Scientist: Which surface of the target does this nanobody cover? The target is a Halobacterial output domain-containing protein from Halobacteria, with this sequence: METEPTTDRLTLHESTSTHQADPDTPPSEAVIDAIAADSSFDALELADEFGPLYDVIDPSALDSLFQSTAGADRCVGSVTFEYAGYRVGVDQTGRVELATLE

The starting binder is: QVQLVESGGGMVQPGGSLRLSCAASGFTVYDYNMSWVRRAPGKGPEWVSTIFGGFNVKSYAESVEGRFTISRDNAKNTLYLQMNSLKPEDTALYYCAKGKDPGFQIEPAYWGQGTQVTVSS

This is the structural model for those sequences.
């Protein structure tokens, strides 16, 4: 039995959405674009309201994670973090999943 | 000077678990992108997981998602990889890797010597 009042990360009526960025869009941009589309804020308003993305994740590290790197075969995976009131998931294809936090 | 010492490898049956450790010295683990990379027999290196420097943000290769967990203990300056539900294809030499700068690159500037994981029935 789930107990809403006793779990620190569970929410009632948590909404989720999925967004797909163009293939050439860096993951950090894809995240911002997805949140802007889902929240009615534009990118500048998001940074003003919630602080810049780099407060929670290094955008350069995020953007490079799925690129082929010297010495490592990189193809497929995902990153999950919290930003701007969302739990954000982003994968190598530019797919961004958003779940609202409470 | 940077040193990374992996341990915790061994032989397990399919479905088993292991916890790898990477004791680090010469730098603060929390400040850098830290990764696990593995090298299976006859293959090049394969990225497994990264924990991002300065954040508690984690990423995983699809092949290990849901089975492996990367973590660090900042007081012990040690990186971990908890490996559950192990499969024969997880057999590899596992390396702890430190990014060069706090920013971008997961490409290793520094490697440990690796710890062998063998999953066989």
């Amino acid at each position: 039995m789930e107990t809403e009042p006793t779990t620190d990360r569970l929410t009632l009526h948590e909404s989720t959405s999925t967004h797909q960025a163009d293939p050439d869009t860096p993951p950090s941009e894809a995240v911002i674009d997805a949140i802007a589309a889902d929240s009615s804020f534009d990118a500048l308003e998001l940074a003003d309201e919630f602080g810049p993305l780099y407060d929670v994740i290094d955008p350069s590290a995020l953007d490079s994670l799925f690129q082929s790197t010297a010495g490592a075969d990189r193809c497929v995976g995902s990153v999950t973090f919290e930003y701007a009131g969302y739990r954000v998931g982003v994968d190598q294809t530019g797919r961004v999943e958003l779940a609202t936090l409470e | 000077q940077v040193q990374l010492v992996e341990s915790g490898g061994g032989m397990v049956q399919p479905g088993g678990s292991l916890r790898l450790s990477c004791a680090a010295s010469g730098f603060t683990v929390y400040d850098y992108n830290m990764s696990w990379v593995r090298r299976a027999p006859g293959k090049g290196p394969e990225w497994v997981s990264t924990i991002f420097g300065g954040f508690n943000v984690k990423s995983y290769a699809e092949s290990v998602e849901g089975r492996f967990t990367i973590s660090r203990d900042n007081a012990k300056n040690t990186l971990y990889l908890q490996m559950n539900s192990l499969k024969p294809e997880d057999t590899a030499l596992y390396y702890c890797a430190k990014g060069k700068d706090p920013g971008f690159q997961i490409e290793p500037a520094y490697w440990g010597q690796g710890t062998q994981v063998t999953v066989s029935s």

Colleague: It covers a largely hydrophobic patch where a helical stretch lies beside a strand. Every structure and outcome here is a model's prediction, not a measurement. Numbering is sequential along each chain, with no antibody scheme.

In the binder's CDR2, Phe52 lies against target Ile57, Ala61, Leu62, Leu65 and Val79. CDR3 reaches the helical side, while framework Tyr60 forms a backbone hydrogen bond with target Ser78 on the strand.

Scientist: The first trial gives the binder leucine in place of Phe52, phenylalanine in place of Ser59 and tryptophan in place of Glu107. How does affinity respond?

Colleague: Predicted affinity falls, so the start remains the working design. No reliable pose emerges. Shrinking Phe52 may sacrifice its broad hydrophobic contact, though the simultaneous changes obscure the cause.

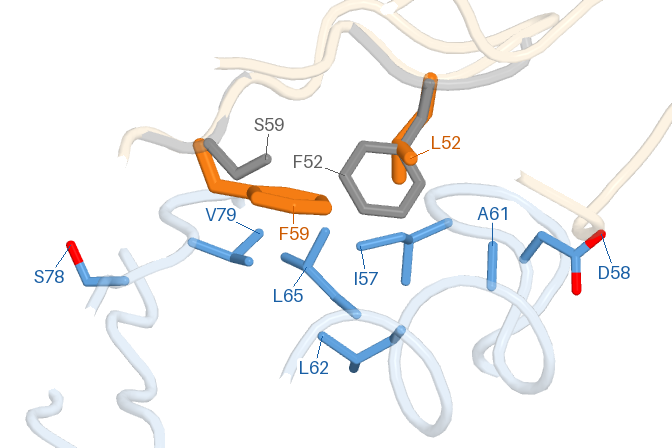
Binder Leu52 and Phe59 on the earlier pose near target Leu65 and Val79, with old side chains gray, new ones orange and target residues blue. Dashes in these pictures mark polar contacts in a single prediction; the text goes by what most predictions agree on, which may be fewer bonds.

Scientist: Would it bind better or worse with isoleucine in place of Val57, threonine in place of Ser59 and proline in place of Glu107?

Colleague: Worse, the model suggests, and its placement is uncertain. Binder Val57 sat against target Ile57 and Phe81, where an extra carbon might not fit. Proline could also constrain CDR3.

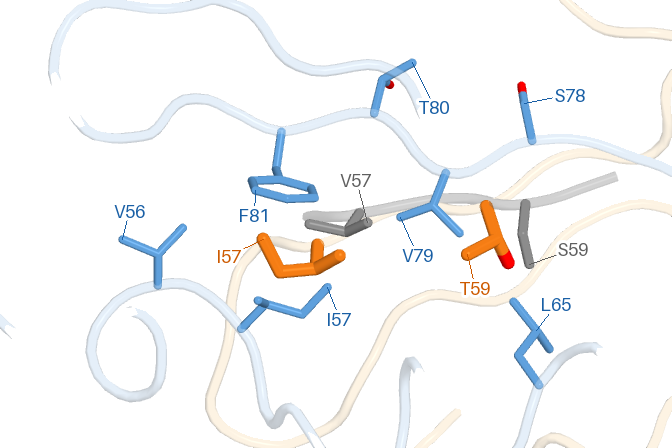
Binder Ile57 and Thr59 near target Ile57, Val79 and Phe81.

Scientist: Say we put valine in place of Phe52, isoleucine in place of Phe55 and glutamate in place of Pro102. Gain, loss or no real change?

Colleague: A predicted loss, with no dependable pose. CDR2 gives up aromatic surface, including the ring covering target Tyr54 through Asp58. Pro102 grazed target Asp58, which might repel a glutamate.

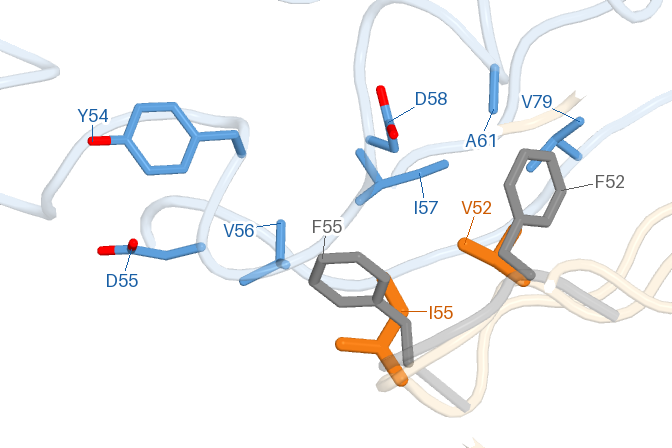
Binder Val52 and Ile55 on the earlier pose, near target Tyr54 and Ile57.

Scientist: What happens to affinity with methionine in place of Lys58, tryptophan in place of Phe104 and leucine in place of Ile106?

Colleague: Predicted affinity rises sharply, and this becomes the working design. Lys58 only brushed the strand, whereas Met58 makes a backbone hydrogen bond with target Thr80. Phe104 touched target Ser60; the broader tryptophan covers target Ile57, Asp58 and Ala61, plausibly burying more surface. Position 106 keeps target Leu65 and trades target Thr69 for Arg74.

The pose shifts too. Binder Phe52 and Phe55 lose some contact, while framework Trp47, Tyr60 and Glu62 gain target Val76, Gly77 and Gln92, respectively. No single change can take the credit.

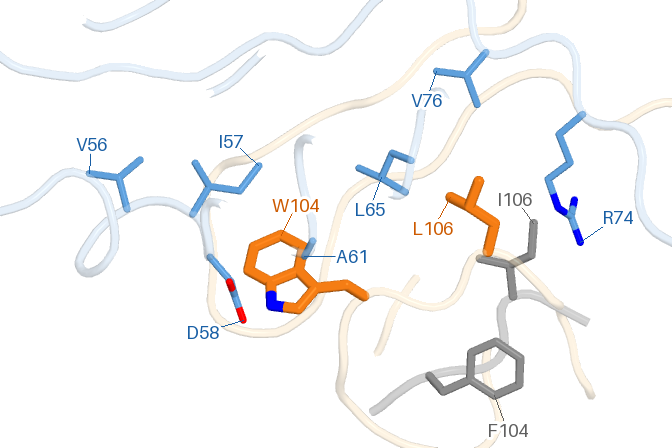
Binder Trp104 and Leu106 near target Ile57, Ala61 and Leu65, with the old binder overlaid on the new pose.

Scientist: Better or worse with serine in place of Asn33, phenylalanine in place of Trp104 and aspartate in place of Leu106?

Colleague: Worse, by prediction. Position 33, in CDR1, has no steady contact either way. Phe104 keeps target Ile57 and Ala61, exchanging Asp58 for Leu65. Asp106 forms a salt bridge with target Arg74 but leaves Leu65, and that charge pair may not repay the lost hydrophobic packing.

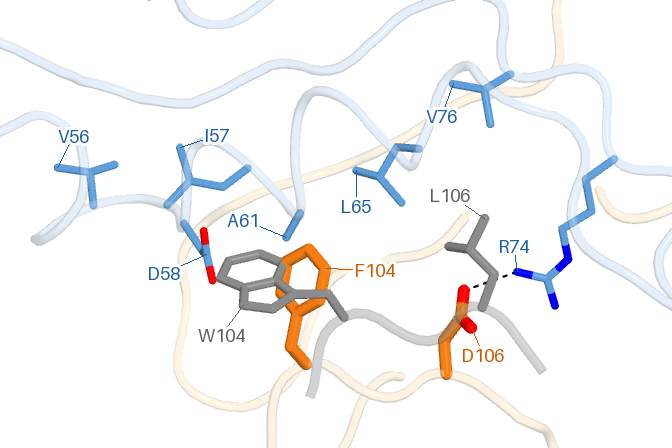
Binder Phe104 and Asp106 near target Ala61, Leu65 and Arg74.

Scientist: Suppose we use threonine in place of Phe55, isoleucine in place of Val57 and glutamine in place of Glu107. Gain or loss?

Colleague: A large predicted loss, without a trustworthy pose. The CDR2 residues touched target Val56 and Ile57. Glu107 had a salt bridge with target Arg74, which neutral glutamine cannot reproduce.

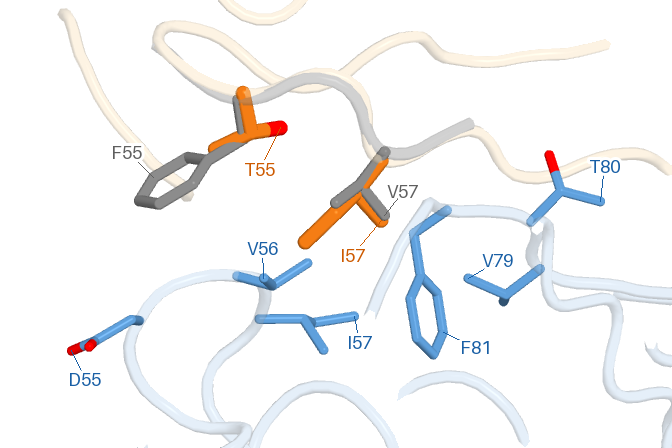
Binder Thr55 and Ile57 on the earlier pose, near target Val56 and Ile57.

Scientist: How does affinity move with tyrosine in place of Phe55, leucine in place of Val57 and phenylalanine in place of Leu106?

Colleague: Predicted affinity falls steeply, and the complex is unresolved. Each side chain grows, so crowding around target Val56, Ile57 or Leu65 is possible.

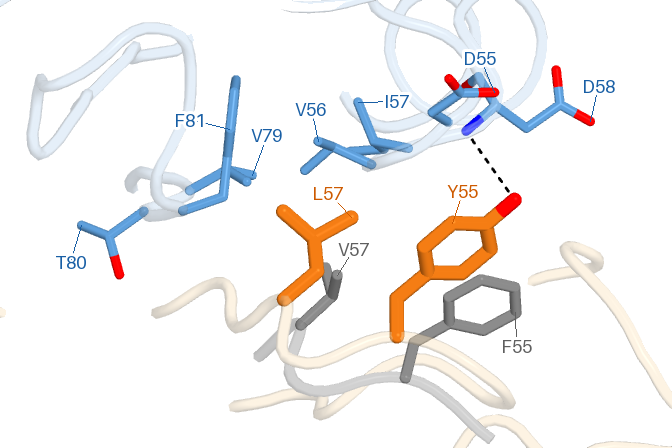
Binder Tyr55 and Leu57 near target Val56, Ile57 and Phe81.

Scientist: Is binding better or worse with arginine in place of Phe55, leucine in place of Lys100 and phenylalanine in place of Trp104?

Colleague: Much worse in the model, which cannot place it reliably. Lys100, in CDR3, had no steady contact, and Phe55 touched target Val56. Losing tryptophan's spread over target Ile57, Asp58 and Ala61 may contribute.

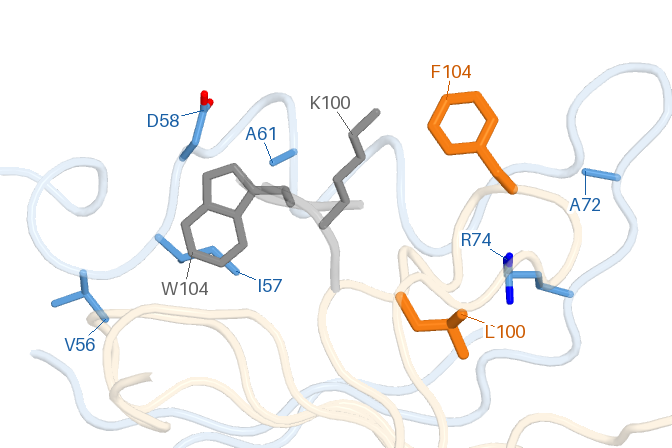
Binder Phe104 and Leu100 on the earlier pose, with target Ile57, Ala61 and Arg74.

Scientist: Take isoleucine in place of Val57, valine in place of Met58 and threonine in place of Ser59. Gain or loss?

Colleague: A heavy computed loss, with no clear pose. This stretch runs beside the target's strand. Valine could still make the backbone bond to target Thr80, so the old contacts don't settle the cause.

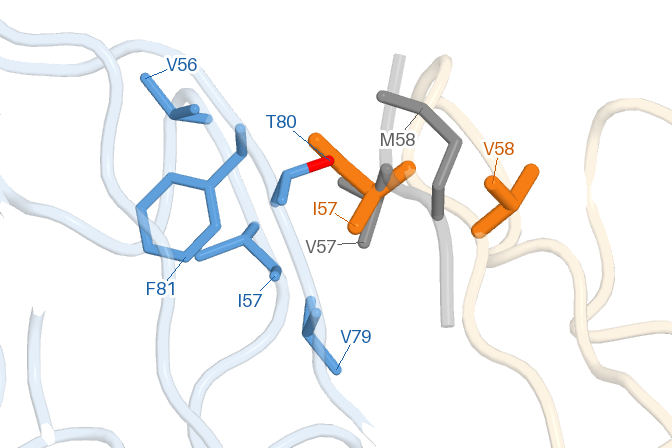
Binder Ile57 and Val58 near target Thr80 and Phe81.

Scientist: Describe the effect of glutamine in place of Ser59, tyrosine in place of Trp104 and glycine in place of Leu106.

Colleague: Predicted affinity drops greatly, and the placement is doubtful. Glycine removes the side chain that met target Leu65 and Arg74, and tyrosine offers a smaller ring, probably weakening CDR3's hold.

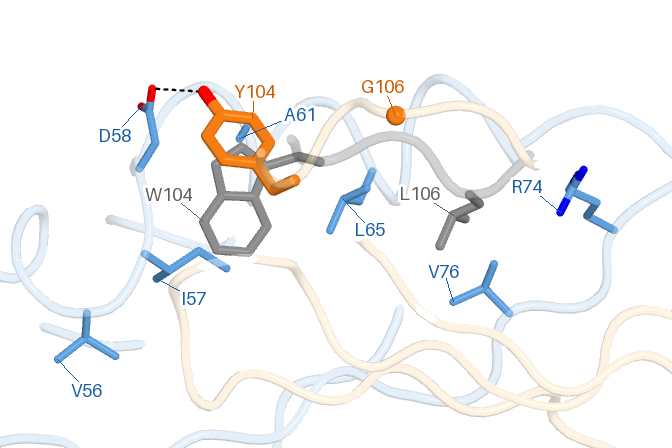
Binder Tyr104 and Gly106 near target Ala61, Leu65 and Arg74.

Scientist: Better or worse with threonine in place of Val57, aspartate in place of Ser59 and tryptophan in place of Glu107?

Colleague: Far worse, as modelled, with no settled pose. Polar groups may suit hydrophobic target Ile57 and Val79 poorly, and tryptophan cannot keep the salt bridge to target Arg74.

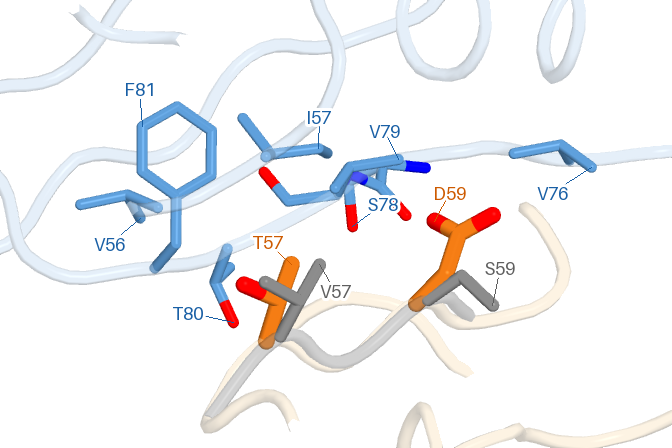
Binder Thr57 and Asp59 on the earlier pose, near target Ile57 and Val79.

Scientist: Say we put arginine in place of Phe55, threonine in place of Ser59 and alanine in place of Pro102. Gain or loss?

Colleague: A predicted gain, and all three enter the working design. Ser59 skimmed target Val79, whereas threonine rests against it, plausibly through its added methyl. Arg55 only grazes target Val56, where phenylalanine made fuller contact, and position 102 has no steady contact before or after. Arg55 and Thr59 both appeared in losing trials, so a loss doesn't condemn every change within it.

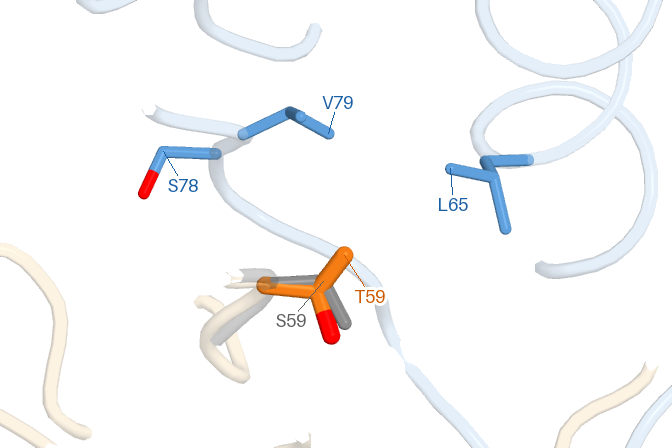
Binder Thr59 near target Leu65, Ser78 and Val79.

Scientist: What follows from isoleucine in place of Met58, tyrosine in place of Thr59 and aspartate in place of Glu107?

Colleague: Predicted affinity falls sharply. Ile58 keeps the backbone bond to target Thr80, but position 59 moves from target Val79 to Gly77, and Asp107 loses a faint contact with target Arg74. The pose shifts, perhaps to accommodate tyrosine. Despite new framework contacts elsewhere, binder Trp47 leaves target Arg74 and Val76, and binder Tyr60 loses its bond to target Gly77.

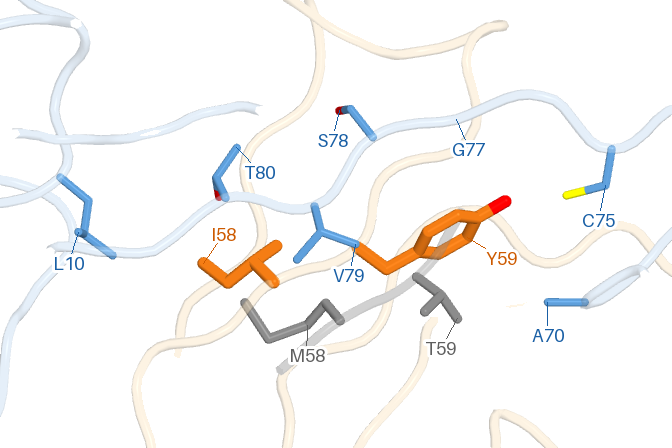
Binder Ile58 and Tyr59 near target Gly77, Val79 and Thr80.

Scientist: Would it bind better or worse with threonine in place of Leu106, glutamine in place of Glu107 and aspartate in place of Pro108?

Colleague: Much worse is the prediction, and the pose is unreliable. Glu107 and Pro108 had little or no contact, so shortening the leucine against target Leu65 is a suspect, as is altered loop shape.

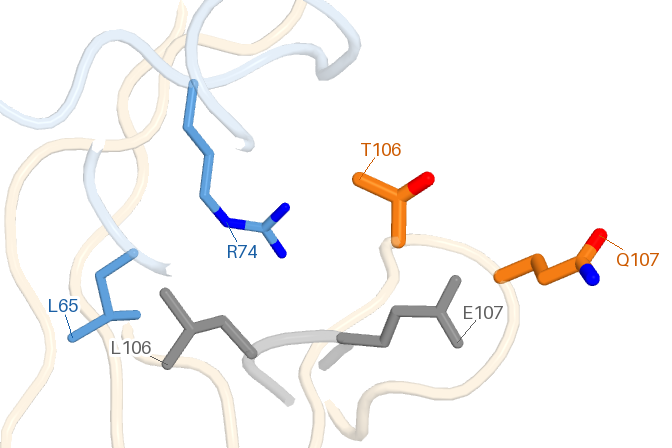
Binder Thr106 and Gln107 on the earlier pose, near target Leu65 and Arg74.

Scientist: Consider lysine in place of Phe52, leucine in place of Val57 and valine in place of Leu106. Gain or loss?

Colleague: A large expected loss, without a convincing complex. Phe52 and Leu106 both met target Leu65, which a charged residue and a shorter one would probably cover poorly.

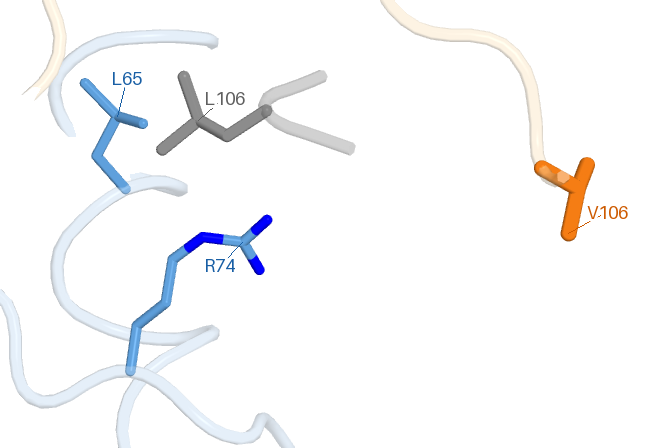
Binder Val106 on the earlier pose, near target Leu65 and Arg74.

Scientist: How does affinity respond to lysine in place of Val57, isoleucine in place of Thr59 and serine in place of Trp104?

Colleague: Predicted affinity plunges, and no firm pose appears. Val57 and Trp104 both leaned on target Ile57, and neither lysine nor serine seems a good partner for that hydrophobic residue.

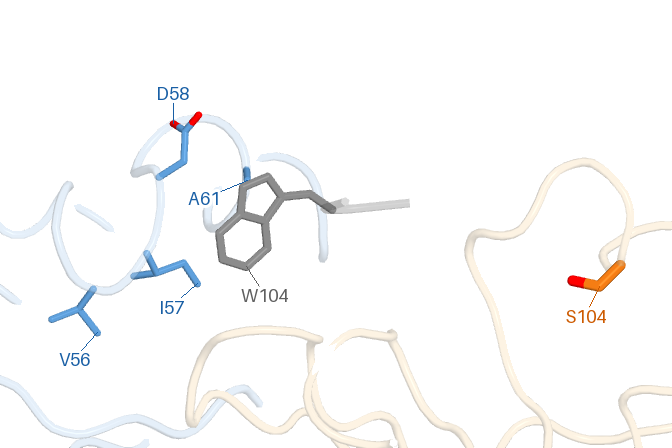
Binder Ser104 on the earlier pose, near target Ile57, Asp58 and Ala61.

Scientist: Better or worse with valine in place of Phe52, glycine in place of Met58 and tyrosine in place of Trp104?

Colleague: Far worse, by prediction, with uncertain placement. Smaller side chains may cover target Leu65 and Ala61 less well, and glycine could loosen the backbone paired with target Thr80.

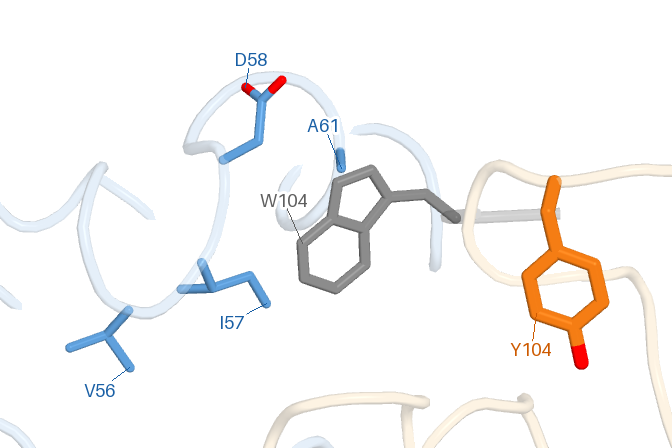
Binder Tyr104 on the earlier pose, near target Ile57, Asp58 and Ala61.

Scientist: Imagine threonine in place of Val57, serine in place of Thr59 and asparagine in place of Leu106. Gain or loss?

Colleague: A large modelled loss. Thr57 keeps target Phe81 but loses target Ile57, Ser59 only brushes target Val79, and Asn106 leaves target Leu65. Binder Asn56 gains hydrogen bonds to target Glu82 and Arg87, which apparently cannot replace the hydrophobic packing.

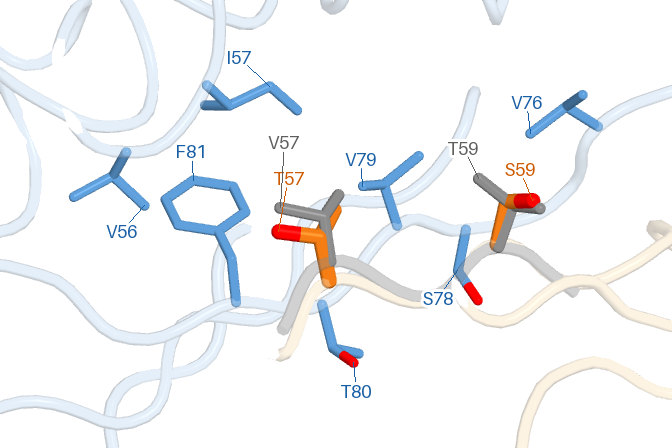
Binder Thr57 and Ser59 near target Ile57, Val79 and Phe81.

Scientist: Describe the effect of leucine in place of Met58, tryptophan in place of Thr59 and isoleucine in place of Trp104.

Colleague: Predicted affinity falls steeply, with no credible pose. Tryptophan may be too bulky beside target Val79, while isoleucine lacks the broad ring that covered target Ile57 and Ala61.

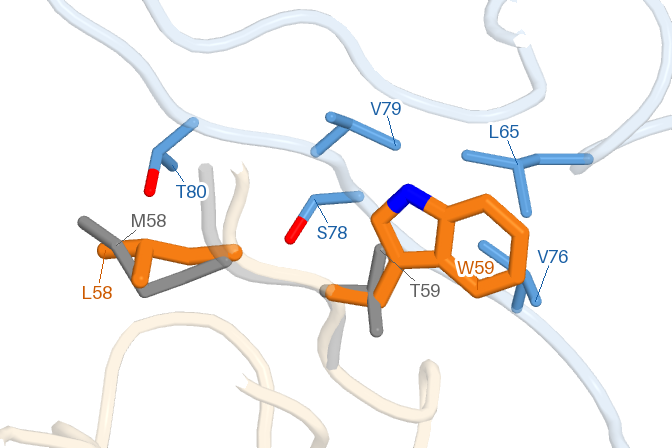
Binder Leu58 and Trp59 on the earlier pose, near target Val79 and Thr80.

Scientist: Which design comes out best overall?

Colleague: The one carrying Arg55, Met58, Thr59, Ala102, Trp104 and Leu106. Its interface is confidently modelled, and it is predicted to bind far better than the start. Its sequence is: QVQLVESGGGMVQPGGSLRLSCAASGFTVYDYNMSWVRRAPGKGPEWVSTIFGGRNVMTYAESVEGRFTISRDNAKNTLYLQMNSLKPEDTALYYCAKGKDAGWQLEPAYWGQGTQVTVSS

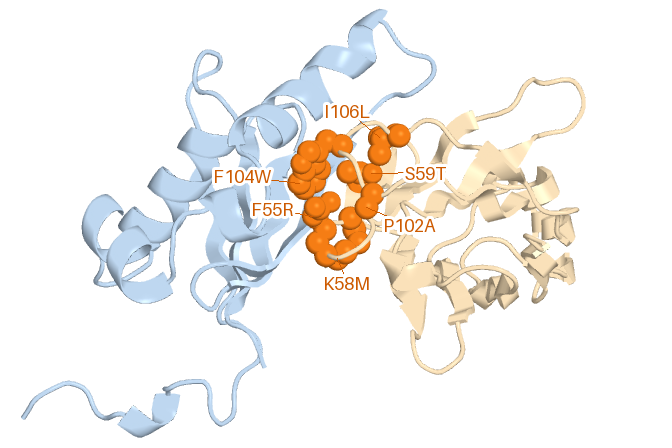
The final complex, with the target pale blue, the binder pale orange and side chains that differ from the start as orange spheres.

Scientist: So what does this target want from a binder?

Colleague: The predictions favor hydrophobic coverage of its helical side: a broad tryptophan at binder 104 over target Ile57 and Ala61, with binder Phe52 and Leu106 on target Leu65. Along the strand they favor compact side chains, with binder Val57 against target Ile57 and Phe81, and binder Thr59 against target Val79. Binder Met58, Tyr60 and Glu62 supply backbone hydrogen bonds, and binder Trp47 covers target Arg74 and Val76.

They disfavor large rings at binder 59, bigger or polar residues at 57, smaller ones at 52 and 104, and trading leucine's packing at 106 for polar contacts. Because the changes always came in groups, each of these preferences remains an inference.